The target was a bacterial GAF domain-containing protein.

Target sequence: MTALTTDPVTSVDRLAEIAALDLFSPAAQTVLDRFARRAAQHLGLPVGLITVVLDDAQVMAGAHGLAGWMAQTRGVPLEWSFCRTPVATGKRHVITNAAVDATQRDNPLVTLEGVRCYAGSPLVTSRGQVLGTCCVLGNDPREFTADELRSLDLMAAEVVAQLEATREDPRG

Starting minibinder sequence: LLEKYMKPFDSPDEAFIAVPKAVQELLDSGDVTEEDIEDIEEMIEEASKNYPKFWKILGEKFLSKLEN

Modelled complex:
């Protein structure tokens, strides 16, 4: 089998790790929404998200500042996700201006929803799997300072620590 | 009331927008019938053909909004 390493997003081990964590319950949403708000407020941007990247879609497991259908659906097709890049690379991904980015300028998040800037730090578990990101977005181009990006990385690590601390005890 | 949402989607991703809009339109109407709920269920079932994991997680949340 040569397909095991061609697309990290579809990795069986990664998807199994997602399934093993409490990411989608109402209790999880309450916690993850607070982290999303902290990220948005700390970086001074209108939208903060804790994303979980499935093999068909991105789920906004935590969200702050979404409006309209995105606030209700809390998800987008995988093809629209900026967060698939940090899942694939294991590295923070930054887009200063998505409208001029050759890869993203035709993305419906840009053309329909007006997204321009993005910074996403990967949610890396202790087993080395990337669940998604702690990320922020805005409707204007934006440079991010090294201190802001370090803070985002630290928040992503804190999210993972919280999620792993609440992992079910196998005995009960 | 839901006729504009019940025709086949041109793209499988249209349901991400259409489902919340249809649900909101029904809630705004103040008159949600069992047929309306069944129409939303059918929309989600169709969307699940292309996005099965997503709609398994989120589909019930939309249906529960209509049952209040």
């Amino acid at each position: 089998m040569t397909a095991l390493t061609t697309d990290p997003v579809t990795s069986v081990d990664r998807l199994a790790e997602i399934a093993a964590l409490d990411l989608f319950s109402p209790a999880a949403q309450t916690v993850l929404d607070r982290f999303a708000r902290r990220a948005a407020q700390h970086l001074g941007l209108p939208v903060g998200l804790i994303t979980v990247v499935l093999d068909d879609a991105q789920v906004m497991a935590g969200a702050h500042g979404l409006a309209g259908w995105m606030a209700q659906t809390r998800g987008v097709p995988l093809e629209w996700s900026f967060c698939r890049t940090p899942v694939a690379t294991g590295k923070r991904h930054v887009i200063t201006n998505a409208a001029v980015d050759a890869t993203q300028r035709d993305n419906p998040l840009v053309t329909l929803e007006g997204v321009r800037c993005y910074a996403g730090s990967p949610l890396v578990t202790s087993r080395g799997q990337v669940l998604g990101t702690c990320c922020v977005l805005g409707n204007d181009p934006r440079e991010f300072t090294a201190d802001e990006l370090r803070s985002l990385d630290l928040m992503a690590a804190e999210v993972v620590a919280q999620l792993e601390a609440t992992r079910e005890d196998p005995r009960g | 009331l839901l006729e504009k949402y019940m025709k086949p989607f041109d793209s499988p991703d249209e349901a991400f927008i259409a489902v919340p809009k249809a649900v909101q339109e029904l809630l705004d109407s103040g008159d949600v019938t069992e047929e309306d709920i069944e129409d939303i269920e059918e929309m989600i079932e169709e969307a699940s053909k292309n996005y099965p994991k997503f709609w398994k997680i989120l589909g019930e949340k939309f249906l529960s909004k209509l049952e209040n």

All structures and outcomes here were computed rather than measured, so every effect on binding is a prediction.

Trial 1 changed the binder by Q24H in helix 1 and K53M in helix 3, and scored below the starting design, which remained the reference. Q24 had hydrogen-bonded to target Q72, whereas H24 only grazed it. M53 kept a backbone hydrogen bond to target D56 but traded the salt bridge with target D55 for packing against L15 and L54. The new hydrophobic contact apparently did not repay the lost polar ones.

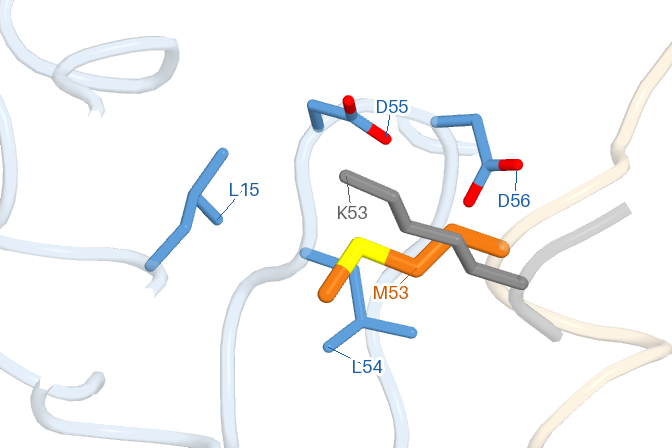
K53M is shown with target L15, L54, D55 and D56, with the old side chain gray, the new one orange and target residues blue. The close-ups each come from a single predicted structure, whose polar contacts are dashed; some don't hold up in repeat predictions, and the text doesn't count them.

Trial 2, F16E with K53S, scored far below the reference. The variant could not be placed reliably on the target. In helix 1, F16 had lain against target A57, T73, G75, V76 and P77, a largely nonpolar patch where burying a carboxylate would probably be costly, although K53S also removed the charge that paired with target D55.

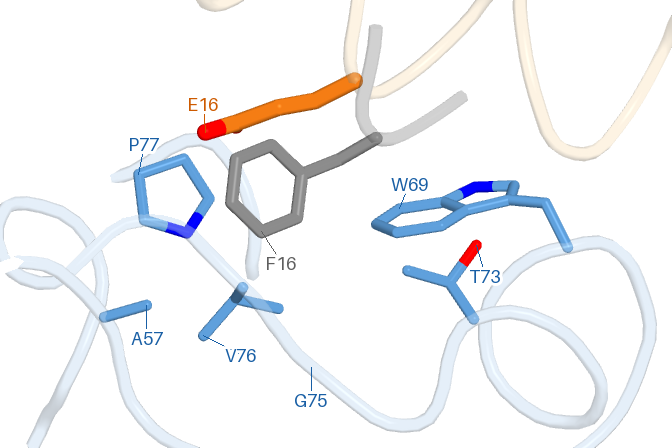
F16E is overlaid on the earlier pose, beside target A57, T73, V76 and P77.

Trial 3 combined F16Y and F54L and also scored far below the reference, with no dependable pose. From helix 3, F54 had covered target A57, V59, T73 and G75, sharing a surface with binder F16. That surface may have had little tolerance for an added hydroxyl, a smaller aliphatic side chain, or both.

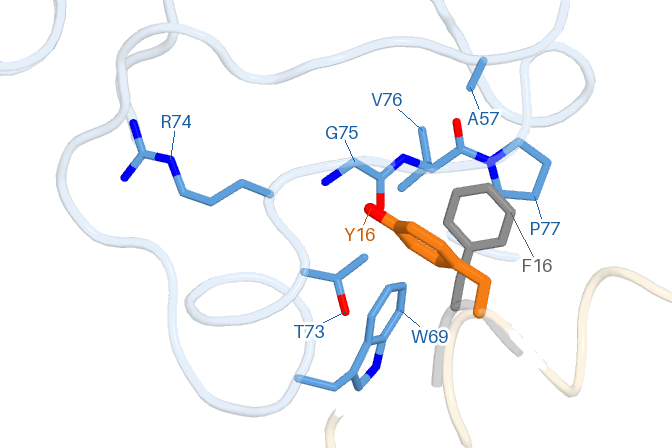
F16Y is superimposed on the earlier pose, near target A57, T73, G75 and P77.

In trial 4, D13Q and P20G, both in helix 1, scored above the reference. Q13 stayed against target P77 and packed against W80 instead of hydrogen-bonding to it. G20 only brushed target W69 and Q72, where proline had rested, but binder I17, K21 and V23 gained contact with target W80, W69 and Q72, respectively. Binder F16 lost its contacts with target T73. Removing the proline ring may have let the helix settle differently, though neither change was tested alone. Both were carried forward.

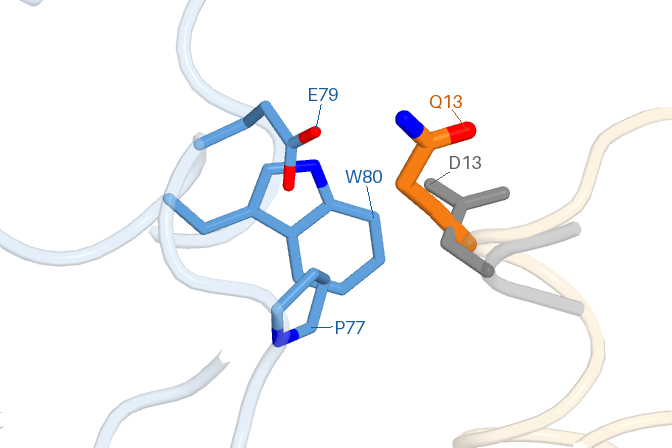
D13Q appears beside target P77, E79 and W80.

Trial 5 introduced F16L and K21L, which together scored far below the new reference. L21 still met target W69, while L16 touched target T73 and P77 without reaching A57, G75 or V76. Binder Y51 also lost its hold on target E79, and binder F54 its contact with target V59. Leucine seemed a poor substitute for the broad phenyl ring.

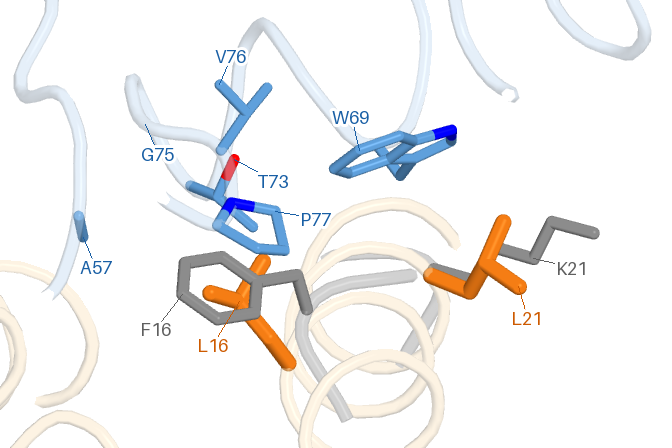
F16L and K21L are shown with target A57, W69, T73 and P77.

With L27Y and Y51K, trial 6 scored far below the reference. Position 27 in helix 1 went from grazing target Q72 to having no lasting contact. In the binder's loop, Y51 had packed against target D56, P77 and E79 and hydrogen-bonded to E79. K51 formed a salt bridge with E79 and a hydrogen bond to the D56 backbone but left P77, suggesting that charge pairing might not replace the ring's fit.

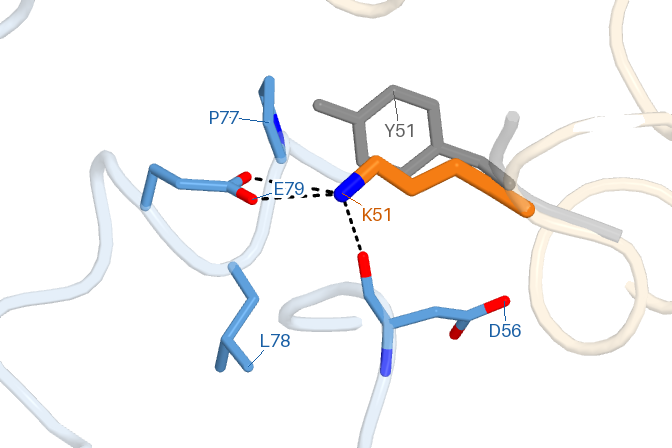
Y51K is drawn among target D56, P77, L78 and E79.

Trial 7 paired A18G in helix 1 with F62L in helix 3 and scored above the reference. Position 18 had no persistent target contact before or after. L62 kept its contact with target Q72 but withdrew from T73, while binder F16 regained packing against T73, and both F16 and G20 made backbone hydrogen bonds to it. Less bulk may have given helix 1 better access to that residue. The pair joined D13Q and P20G in the reference.

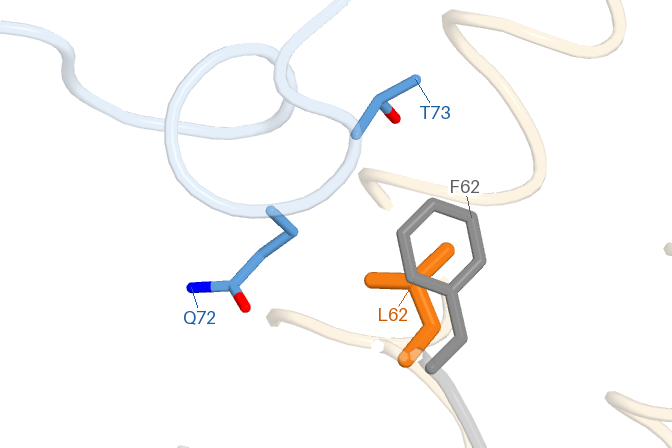
F62L is shown next to target Q72 and T73.

Q24G and Y51R, in trial 8, scored far below this reference. G24 lost the hydrogen bond to target Q72, and binder F16 and G20 lost their backbone bonds to target T73, with F16 shifting onto target W69. R51 formed a salt bridge with target E79 and, unlike lysine, retained contact with P77. If position 51 contributed to the drop, the shape of tyrosine probably mattered more than simply reaching P77.

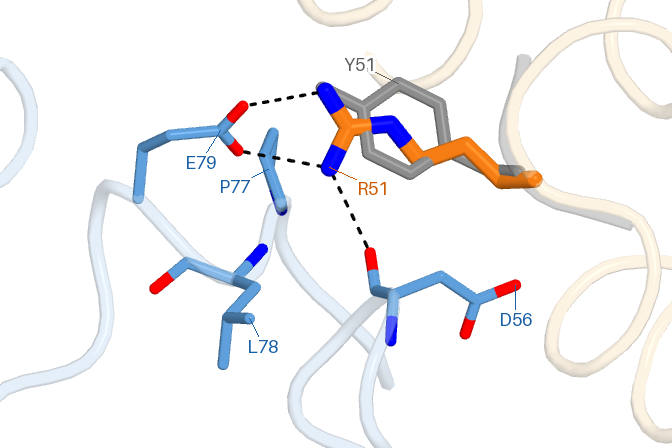
Y51R appears with target D56, P77, L78 and E79.

Trial 9, K21Q with S64E, scored about level with the reference and was not kept. Q21 only skimmed target W69, where lysine had packed, and position 64 in helix 3 had no regular target partner in either form. The contact from K21 therefore appeared dispensable.

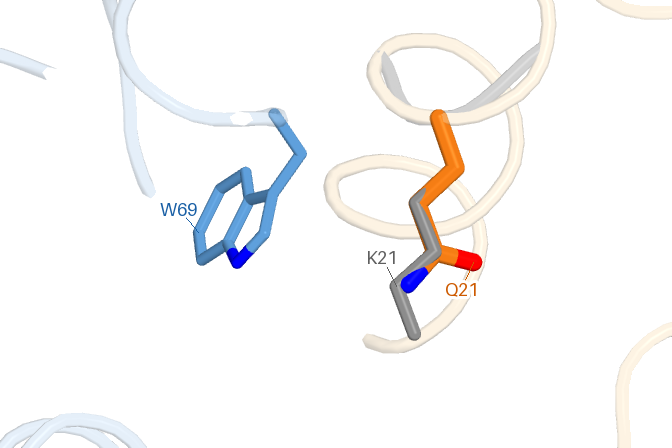
K21Q is drawn beside target W69.

Trial 10 made V23Y and F54S, and the design scored far below the reference. Y23 rested on target Q72 as valine had. S54 hydrogen-bonded to the backbone of target D56 but gave up the ring's packing across A57, V59, T73, R74 and G75. Binder L58 reached target G75, yet the backbone bonds from helix 1 to target T73 disappeared. Lost hydrophobic coverage was a likely cause, with added bulk at position 23 another possibility.

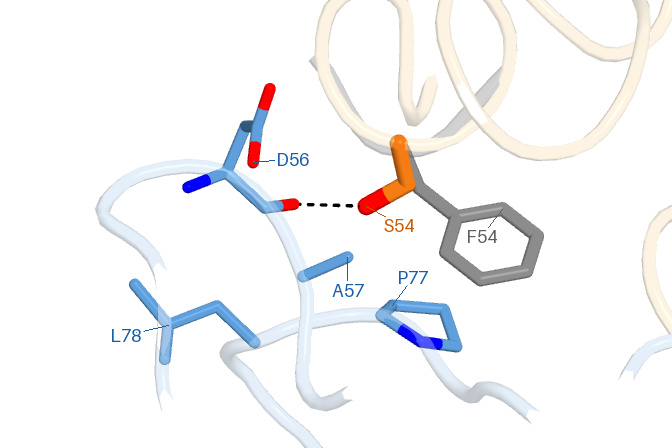
F54S is shown with target D56, A57, P77 and L78, with the old binder overlaid on the new pose.

In trial 11, V19I and L27V scored about the same as the reference, which stayed in place. These helix 1 positions made only glancing contact with target T73 and Q72, respectively, before and after. Conservative hydrophobic swaps at the rim seemed to matter little.

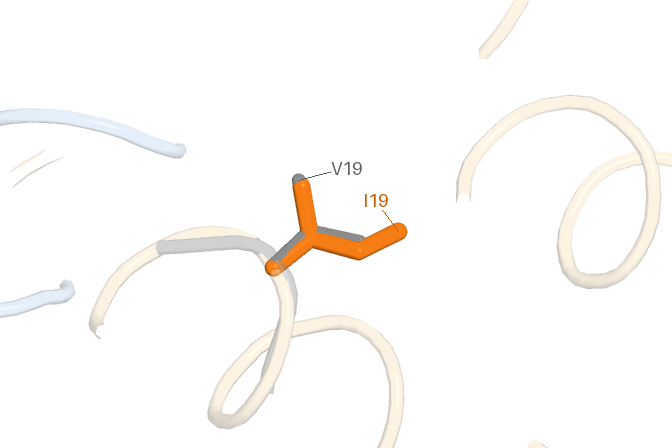
V19I is shown with no target residue near enough to draw.

Trial 12 joined F16L to P52V and scored far below the reference. No trustworthy pose emerged. P52, at the start of helix 3, had only grazed target D56, though it may have helped shape the binder. Another large drop with L16 was consistent with a need for the ring, without isolating it.

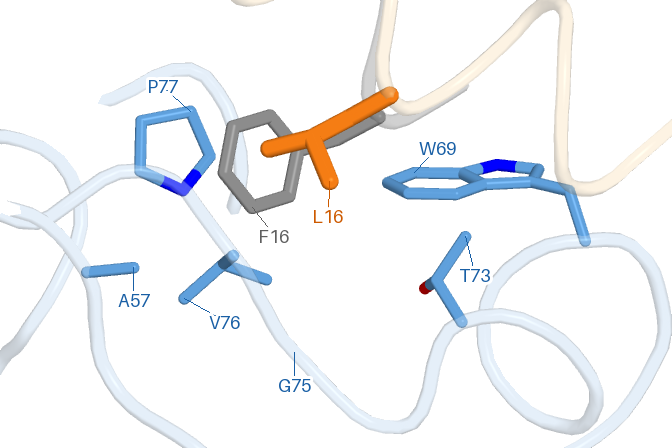
F16L is drawn among target A57, T73, G75, V76 and P77.

P8M and K53S left trial 13 scoring roughly even with the reference, and neither was retained. Loop position 8 remained without a stable target contact. S53 replaced the salt bridge to target D55 with a hydrogen bond and kept the backbone bond to D56. Binder Q13 gained contact with target E79 and a hydrogen bond to W80, and binder K65 bonded to the backbone of target Q72. A polar contact thus seemed sufficient at position 53, pointing to F16E as the likelier cause of the drop in trial 2.

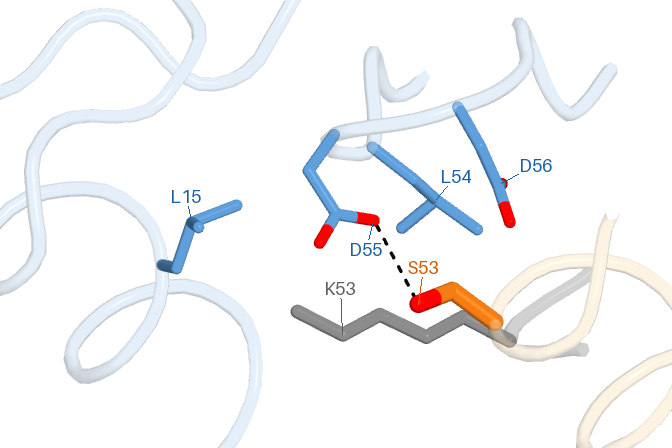
K53S appears beside target L15, L54, D55 and D56.

Trial 14, carrying G20L and I57A, scored far below the reference and gave no reliable placement. G20 had lain close enough to target T73 for a backbone hydrogen bond, so leucine may have crowded that approach. In helix 3, alanine also removed most of the side chain that had met target F24.

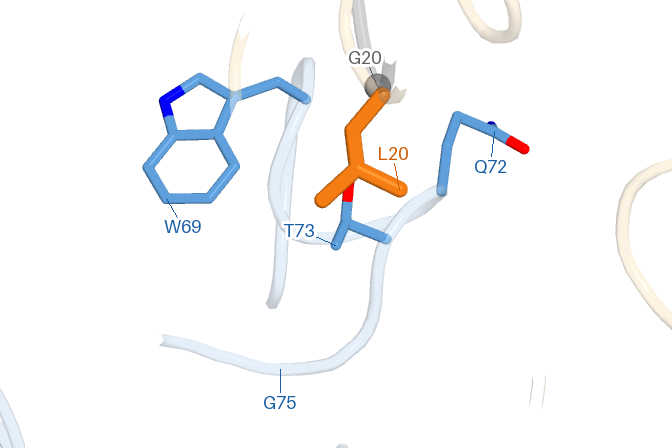
G20L is overlaid on the earlier pose, near target W69, Q72, T73 and G75.

For trial 15, V23F and I57S gave a design that scored far below the reference. F23 still met target Q72, but S57 no longer engaged target F24. Binder F16 and G20 lost their backbone bonds to target T73, and binder F54 slipped off target R74. Either the missing hydrophobic contact at 57 or an aromatic ring at 23, which accompanied the same bond losses in trial 10, could have been responsible.

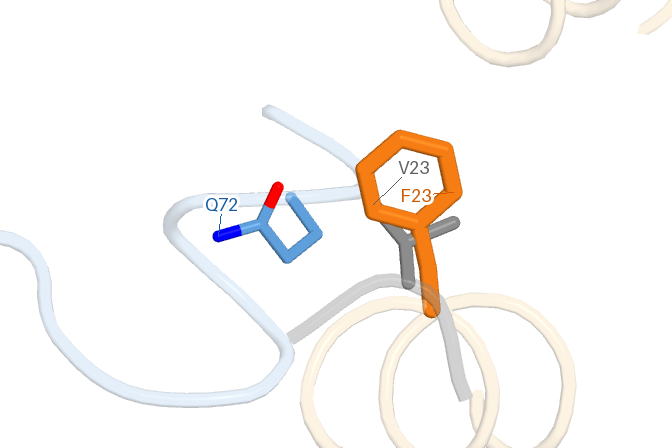
V23F is shown against target Q72.

Trial 16 tested F16H with K21M and scored below the reference. M21 preserved contact with target W69, and binder W55 picked up target T73. H16 kept the backbone bond to T73 and packed against target T73, V76 and P77, but missed A57 and G75. The drop was milder than with other replacements of F16, perhaps because histidine offered a flat ring without tyrosine's extra length.

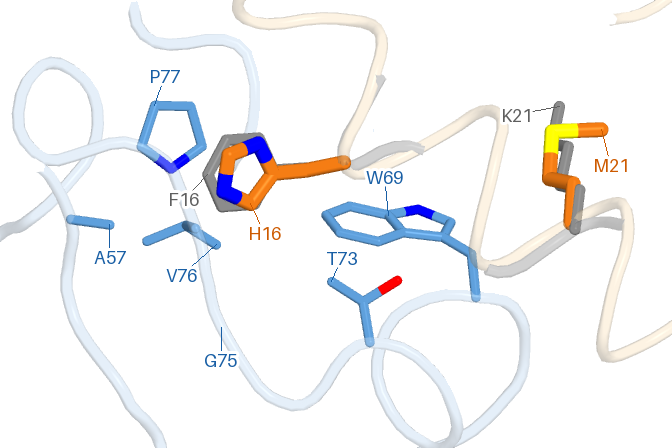
F16H and K21M are drawn with target A57, W69, T73, V76 and P77.

In trial 17, L27H and F54D scored far below the reference. The model could not settle on a convincing pose. L27 had been peripheral, whereas D54 put a charge in place of a ring that had covered target A57 and V59, near the acidic D55 and D56. Lost packing and charge repulsion were both plausible.

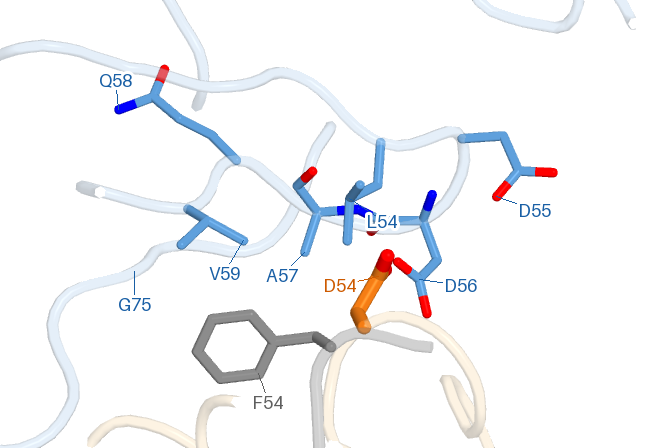
F54D is superimposed on the earlier pose, beside target D55, D56, A57 and V59.

The best design overall came from trial 7 and carried D13Q, A18G, P20G and F62L. It scored far above the start, and its interface was predicted with confidence.

Final sequence: LLEKYMKPFDSPQEAFIGVGKAVQELLDSGDVTEEDIEDIEEMIEEASKNYPKFWKILGEKLLSKLEN

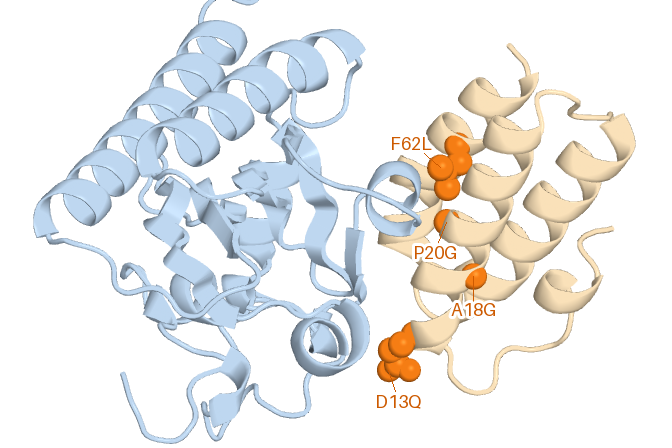
The whole final complex shows the target in pale blue, the binder in pale orange and side chains that differ from the start as orange spheres.

Taken together, the predictions favored phenylalanine at binder positions 16 and 54, covering the target surface formed by A57, V59 and T73 through P77. Around that core they favored tyrosine at 51 against target P77 and E79, a sizeable hydrophobic residue at 57 against target F24, and glutamine at 24 bonded to target Q72. Glycine at 20 and leucine at 62 went with a close backbone approach to target T73, and glutamine at 13 lay against target W80. Position 53 appeared to need only a polar partner for target D55, while 8, 19, 21, 27 and 64 tolerated at least some variation.

Because changes came in pairs, these preferences remained inferences. The predictions disfavored designs that made either central phenylalanine smaller or more polar, put a flexible cation at 51, shortened 57, removed the hydrogen bond at 24, or added bulk at 20 or 23.